User: A tryptophan in a loop stands out at the binding site of this target, the alpha fucosidase A-like C-terminal domain-containing protein from Streptomyces.

The target sequence, possibly a single domain, is: MEILPALPAAWPDGSVRGLRARGGVTVDITWAGGEPTRIVVTASRTGELTLHSGLFTGGEKKMKARAGGRYVFTG

The starting nanobody is: QVQLVESGGGLVQPRGSLRLSCAASGFFFDIFLLSWYRQAPGKEREMVSTILTRGNGTNYSDSVKGRFTISRDNAKNTVYLHMNSLKPEDTAVYYCNAYAFDGNPWGQGTQVTVSS

A model of the two together, with the target as the first chain:
Amino acid sequence: MEILPALPAAWPDGSVRGLRARGGVTVDITWAGGEPTRIVVTASRTGELTLHSGLFTGGEKKMKARAGGRYVFTG
Amino acid sequence: QVQLVESGGGLVQPRGSLRLSCAASGFFFDIFLLSWYRQAPGKEREMVSTILTRGNGTNYSDSVKGRFTISRDNAKNTVYLHMNSLKPEDTAVYYCNAYAFDGNPWGQGTQVTVSS
């Protein structure tokens, strides 16, 4: 799951909240300078996730989520 | 897979109005932003308007500001472009483009022709 694809130049800074994704996942994203600065993942199901973002060293983060879990990434 | 289908194009007289629709199908996930682009013959594709679907904000190119309005109906997974005070220079194929976790799909386009 790619958290923040390349955005149009019109959105150098911004935030979105409550984006539903596959696997019962809700995502909040904050970005500045065209790059994510904060990602919040809320899971409705237990399972493994792979997140792709420039926020993570190596460009990806693998994680195990628990149902009802909330996970915050800032870098 | 997400599909985007534009509709609402057609032939219109100068100073007329038209509403374009971009409907997302094949997906139940939120698109976090959607943009309208247009391409006139012999020109590069240019951004017209864009909207954050789960955030605050809209943006417009200078050439359409004050004449076009972008809006969203989240219940229908549809984004609209309301075009007013149309000019011959607005003649183009209009495309919608979405940003979602599964990709950055484009629609097939809808022709808008403003007669001179």

How do they meet?

Reply: That tryptophan, target W11, lies against the binder's CDR1 and CDR2 loops, while all three CDRs reach target L19. Numbering runs sequentially along each chain, without an antibody scheme. Every complex here is a computed model, and every outcome is predicted rather than measured.

User: What does R54Y do in the binder's CDR2?

Reply: This mutant is expected to be a weaker binder than the starting design. R54 rests against target L19 and forms a backbone hydrogen bond with target R17. With tyrosine, the nanobody cannot be placed reliably, so the cause is unclear.

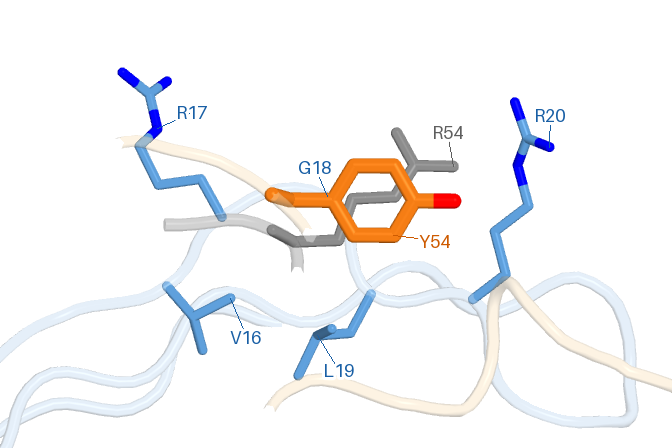
R54Y beside target R17, L19 and R20, with the old side chain gray, the new one orange and target residues blue. In every panel, a dashed line is a polar contact in that particular model; some don't hold up in repeat predictions, and the text doesn't count them.

User: What about D30W with F101S?

Reply: A much weaker binder is expected. In CDR1, D30 meets target L19 and R20, while F101 in CDR3 covers a hydrophobic patch of target M1, I3, L19, A21, V27 and I29. Serine would plausibly leave that patch bare, but there is no dependable structure, and either substitution could be responsible.

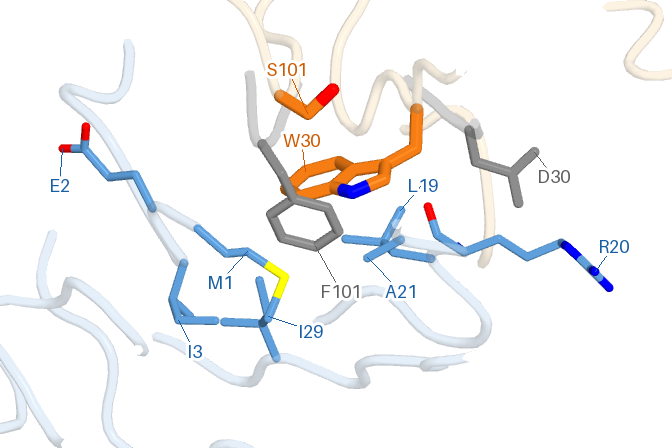
D30W and F101S with target M1, I3, L19, R20 and A21.

User: And F32I with A100T?

Reply: This pair is expected to make a stronger binder, and becomes the best design so far, on which further substitutions build. In CDR1, F32 touches target L4, P5, V16 and L19, whereas I32 keeps just L19. CDR3 position 100 only grazes target P5 either way. Nearby, binder F101 gains a backbone hydrogen bond with target E2, and binder D102 reaches target R22. CDR3 may be settling better, though neither substitution can be credited alone.

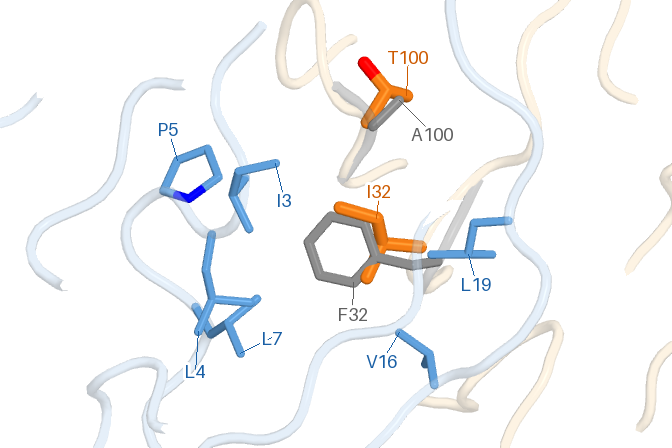
F32I and A100T with target L4, P5, V16 and L19.

User: How does T58D fare?

Reply: It is expected to be a stronger binder and is carried forward. This CDR2 position hardly meets target W11 before or after, so direct contact does not explain the gain. Elsewhere, binder F29 trades target A21 and R22 for packing and a backbone hydrogen bond with R20, and binder D30 leaves target L19.

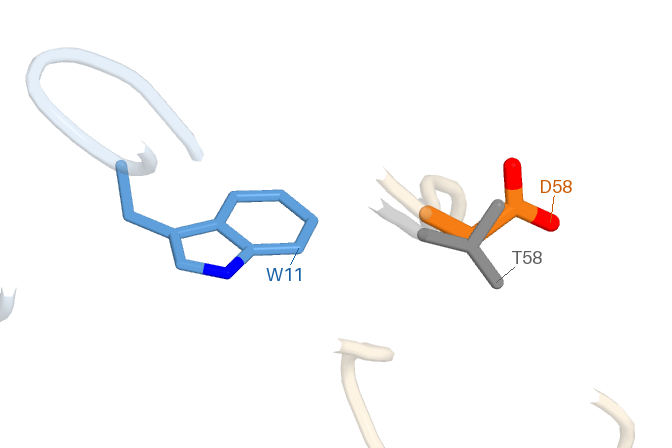
T58D near target W11.

User: What happens with R54N?

Reply: The prediction is a weaker binder than the best design so far. Asparagine keeps arginine's contacts with target R17 and L19, and even adds a hydrogen bond to the R17 backbone. Meanwhile, backbone bonding with target R20 passes from binder F29 to D30. These contacts offer no clear reason for the decline.

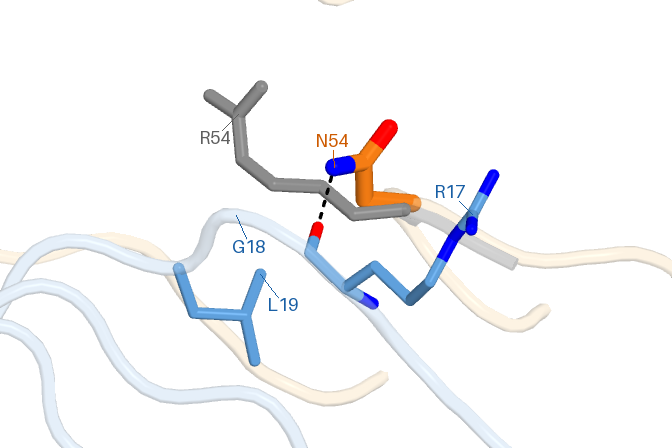
R54N beside target R17, G18 and L19.

User: And G57T?

Reply: This mutant is expected to be a far weaker binder. The CDR2 glycine only skims target W11, while threonine presses against it, and binder F29 loses its backbone bond with target R20. Glycine permits backbone shapes that threonine resists, so the loop may need that freedom more than added contact.

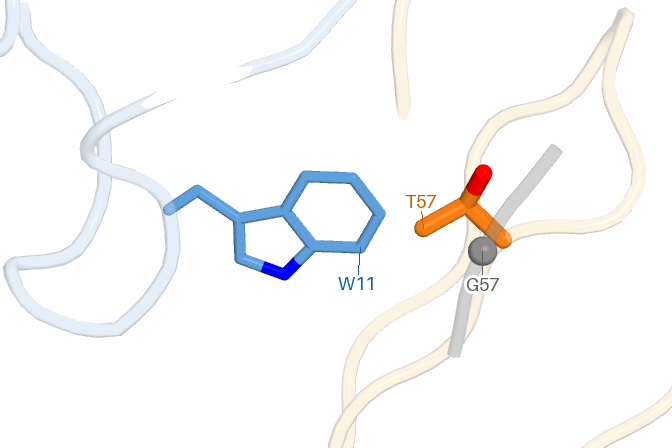
G57T near target W11.

User: What about R54N together with F101L?

Reply: A weaker binder is expected. N54 bonds to the target R17 backbone but loses target L19. F101 spans the hydrophobic patch, whereas leucine reaches only target I3 and L19. Poorer coverage may matter, but R54N is unfavorable by itself, so leucine's share is uncertain.

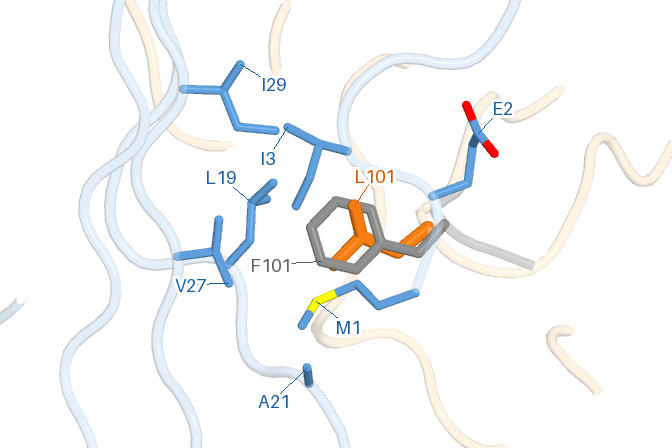
F101L with target M1, I3, L19, A21, V27 and I29.

User: What does D102E do?

Reply: It is expected to give a stronger binder, and joins the best design so far. The CDR3 aspartate already forms a salt bridge with target R22. Glutamate preserves that and also lies against the arginine, suggesting that its extra methylene brings the same charge within more comfortable reach.

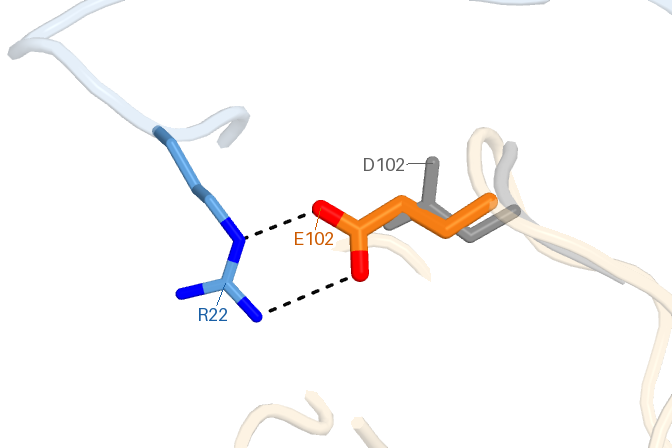
D102E beside target R22.

User: How about L33I, D58N and F101W?

Reply: Together they are expected to make a stronger binder, and all are carried forward. In CDR1, I33 retains target P8 and W11 but gives up L7, while N58 stays at the fringe of target W11. W101 still covers target M1, L19, A21 and V27. It loses packing against E2, I3 and I29, but hydrogen-bonds to the backbone of target E2 and I3.

Tryptophan offers a broad ring and a hydrogen-bond donor, which may suit a greasy patch edged by exposed backbone. However, binder F29 also shifts back to target A21 and R22, and no substitution is isolated here.

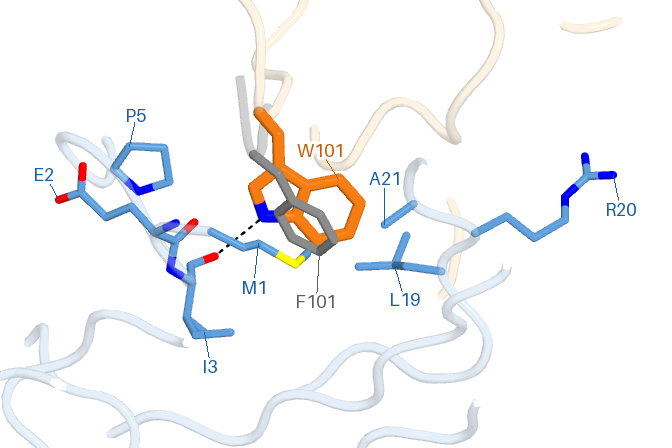
F101W with target M1, E2, I3, L19 and A21.

User: What follows from I31A with G55A?

Reply: The mutant is expected to be a much weaker binder. CDR1 position 31 scarcely touches target L19 in either form. In CDR2, G55 brushes target S15 and V16, and alanine sits against V16. Isoleucine might support its own loop, or the added methyl might crowd CDR2, but the contacts do not settle it.

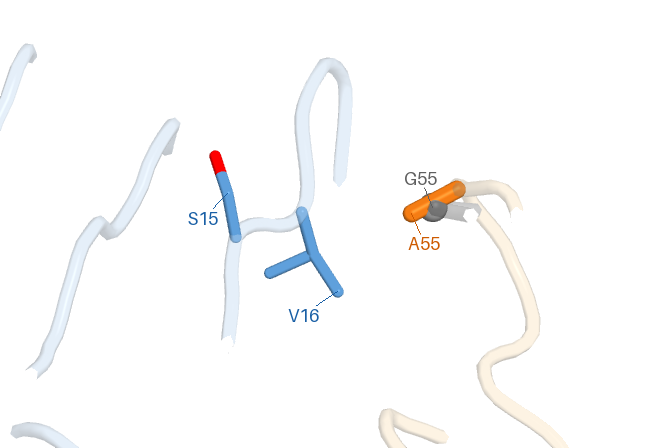
G55A beside target S15 and V16.

User: And I31L with I33V?

Reply: Here too, a far weaker binder is predicted. L31 stays peripheral to target L19, while the shorter V33 holds target W11 but loses P8. Binder Y99 also loses its packing and hydrogen bond with target P5. Valine may be too small to bridge P8 and W11, although I31L could contribute.

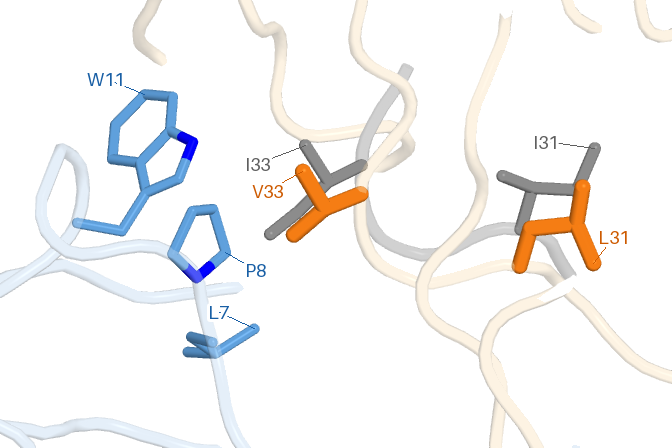
I33V and I31L with target L7, P8 and W11.

User: What does R54I do?

Reply: Expect a much weaker binder than the best design so far. Isoleucine keeps contact with target L19 and removes a positive charge near target R20, but the backbone hydrogen bond with target R17 disappears. Branching close to the backbone may disturb that pairing, outweighing any relief from repulsion.

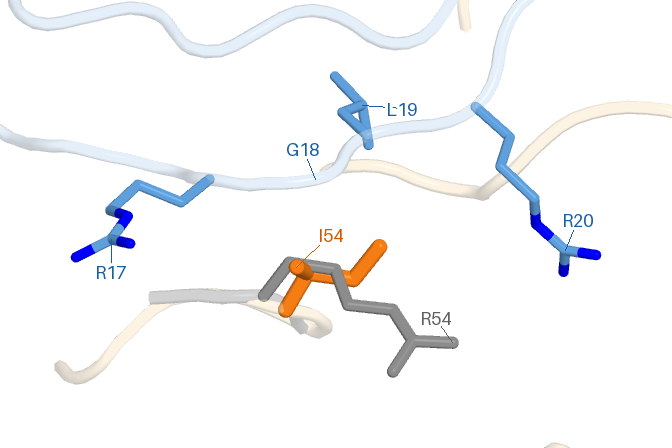
R54I beside target R17, L19 and R20.

User: What about I32Q, T50P and I51G?

Reply: This combination is expected to be a far weaker binder. Beforehand, I32 touches target L19, T50 in CDR2 hydrogen-bonds to target W11, and I51 hardly reaches W11. The mutant has no trustworthy bound arrangement. Proline lacks threonine's hydroxyl, and placing it beside glycine could unsettle the strand, but that remains conjecture.

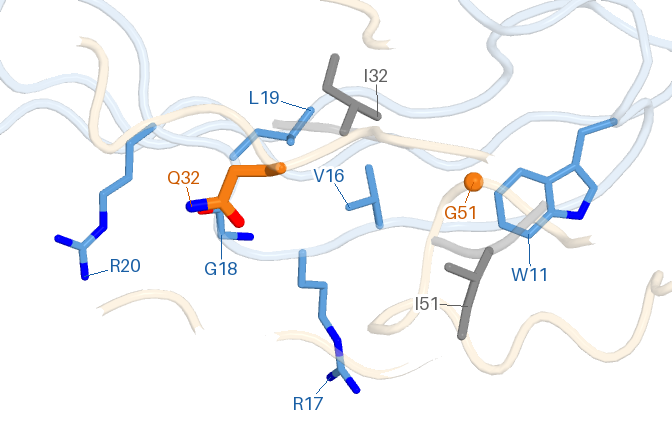
I32Q and I51G with target W11, V16 and L19.

User: How does I32M fare?

Reply: It is expected to be a weaker binder. Methionine extends beyond target L19 to L4 and V16, much as the original phenylalanine does. Wider contact is no guarantee of improvement, and a compact, branched side chain may simply fit this spot better.

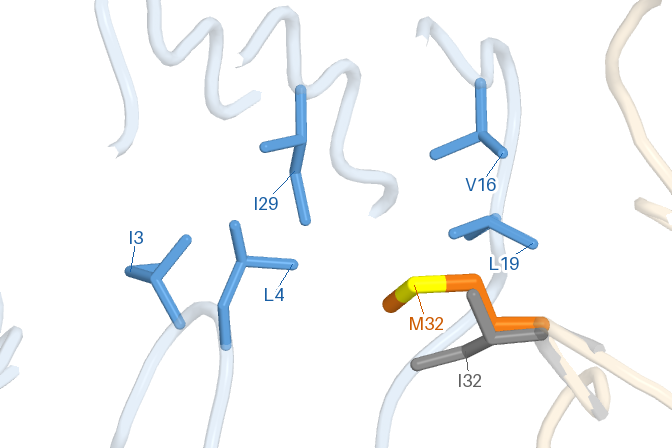
I32M with target L4, V16 and L19.

User: And L52N with G55E?

Reply: A much weaker binder is the expectation. L52 in CDR2 nestles among target W11, V16 and W31, with G55 at the edge of target S15 and V16. The mutant's placement is too uncertain to read contacts from. A polar amide probably suits that hydrophobic cluster poorly, and glutamate may lack room.

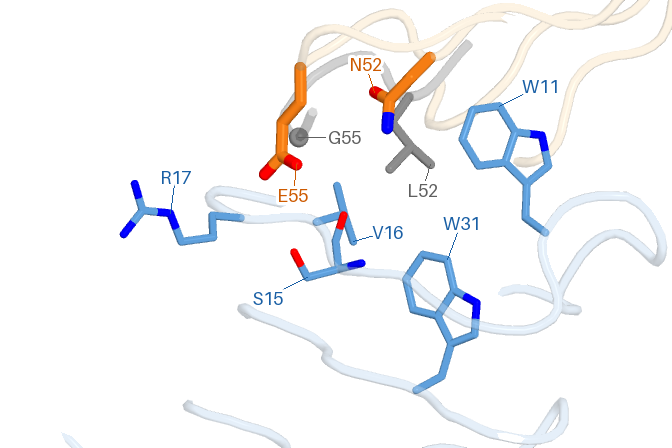
L52N and G55E with target W11, S15, V16 and W31.

User: What happens with L52W, N59I and W101F?

Reply: They are expected to yield a far weaker binder. W52 keeps leucine's partners, I59 in CDR2 exchanges a hydrogen bond to the target A10 backbone for contact with target P12, and F101 resumes covering the hydrophobic patch. Hydrogen bonds from binder T50 to target W11 and from binder R54 to target R17 vanish. That suggests a displaced CDR2, without singling out a substitution.

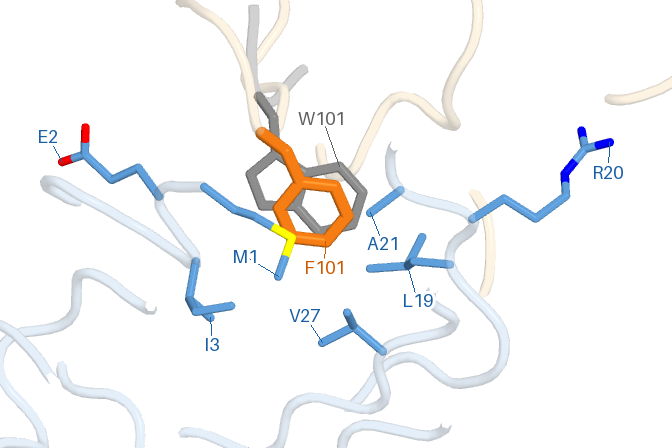
W101F with target M1, E2, I3, L19, A21 and V27.

User: How about I31Y, I32M and R54W?

Reply: This mutant is expected to be a much weaker binder. The replaced residues all lie near target L19, and R54 also pairs with the target R17 backbone. No reliable complex emerges. The large rings may cause crowding, and I32M is already unfavorable alone.

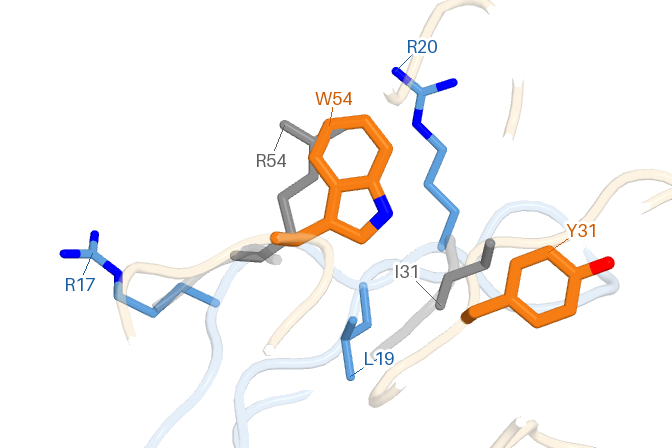
R54W and I31Y with target R17, L19 and R20.

User: What does T50L do?

Reply: A far weaker binder is predicted. Leucine still lies against target W11 but cannot make threonine's hydrogen bond to it. A new bond from binder Y99 to the target L7 backbone does not compensate. The tryptophan seems to favor a small polar partner here, alongside its hydrophobic neighbors.

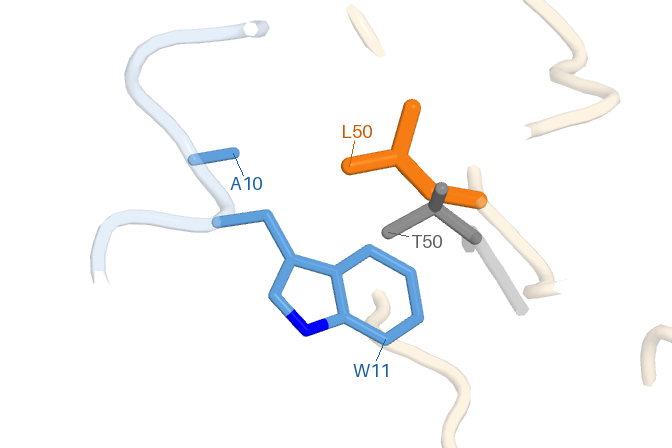
T50L beside target A10 and W11.

User: And D30Y?

Reply: It is expected to be a weaker binder than the best design so far. D30 touches target L19 and holds target R20 through packing, hydrogen bonds to its backbone and a salt bridge. Tyrosine merely rests on target R20 and A21. Although binder F29 picks up a backbone bond with R20, losing the charge pair probably costs more.

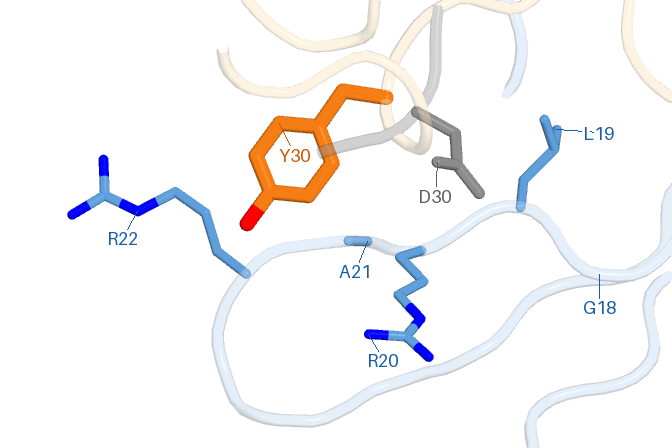
D30Y with target L19, R20 and A21.

User: Which design comes out best overall?

Reply: The one carrying F32I, L33I, T58N, A100T, F101W and D102E. It is expected to be a much stronger binder than the start, and its interface is modelled with confidence.

Its sequence is: QVQLVESGGGLVQPRGSLRLSCAASGFFFDIIILSWYRQAPGKEREMVSTILTRGNGNNYSDSVKGRFTISRDNAKNTVYLHMNSLKPEDTAVYYCNAYTWEGNPWGQGTQVTVSS

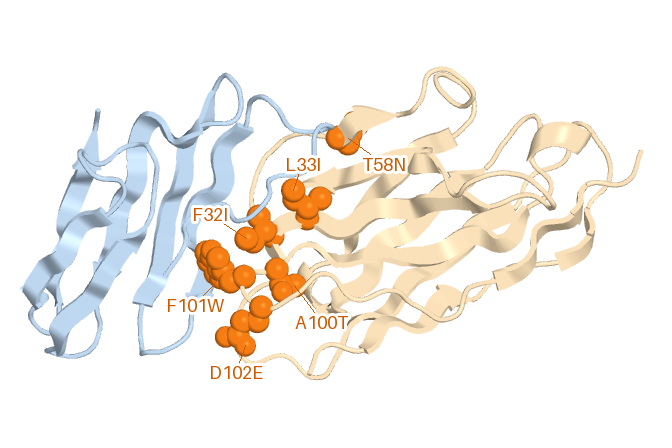
The whole final complex, with the target pale blue, the binder pale orange and side chains that differ from the start as orange spheres.

User: What does this target want from a binder?

Reply: The predictions favor hydrophobic cover with well-placed polar partners. Around target W11, that means binder I33 and L52 for packing, T50 for a hydrogen bond, and N59 to bond with the neighboring A10 backbone. Around target L19, they favor a compact isoleucine at binder position 32 and a large aromatic at 101, with binder Y99 lying along target L4 to P8. Acidic binder residues D30 and E102 pair with target R20 and R22 respectively, and binder R54, backbone-bonded to target R17, outperforms every replacement tried.

In the binder, the predictions disfavor replacing G57, removing the T50 hydroxyl or D30 charge, and lengthening residue 32. With less certainty, since those substitutions come in groups, they also argue against altering I31 or G55, making 52 polar, or shrinking 33 or 101.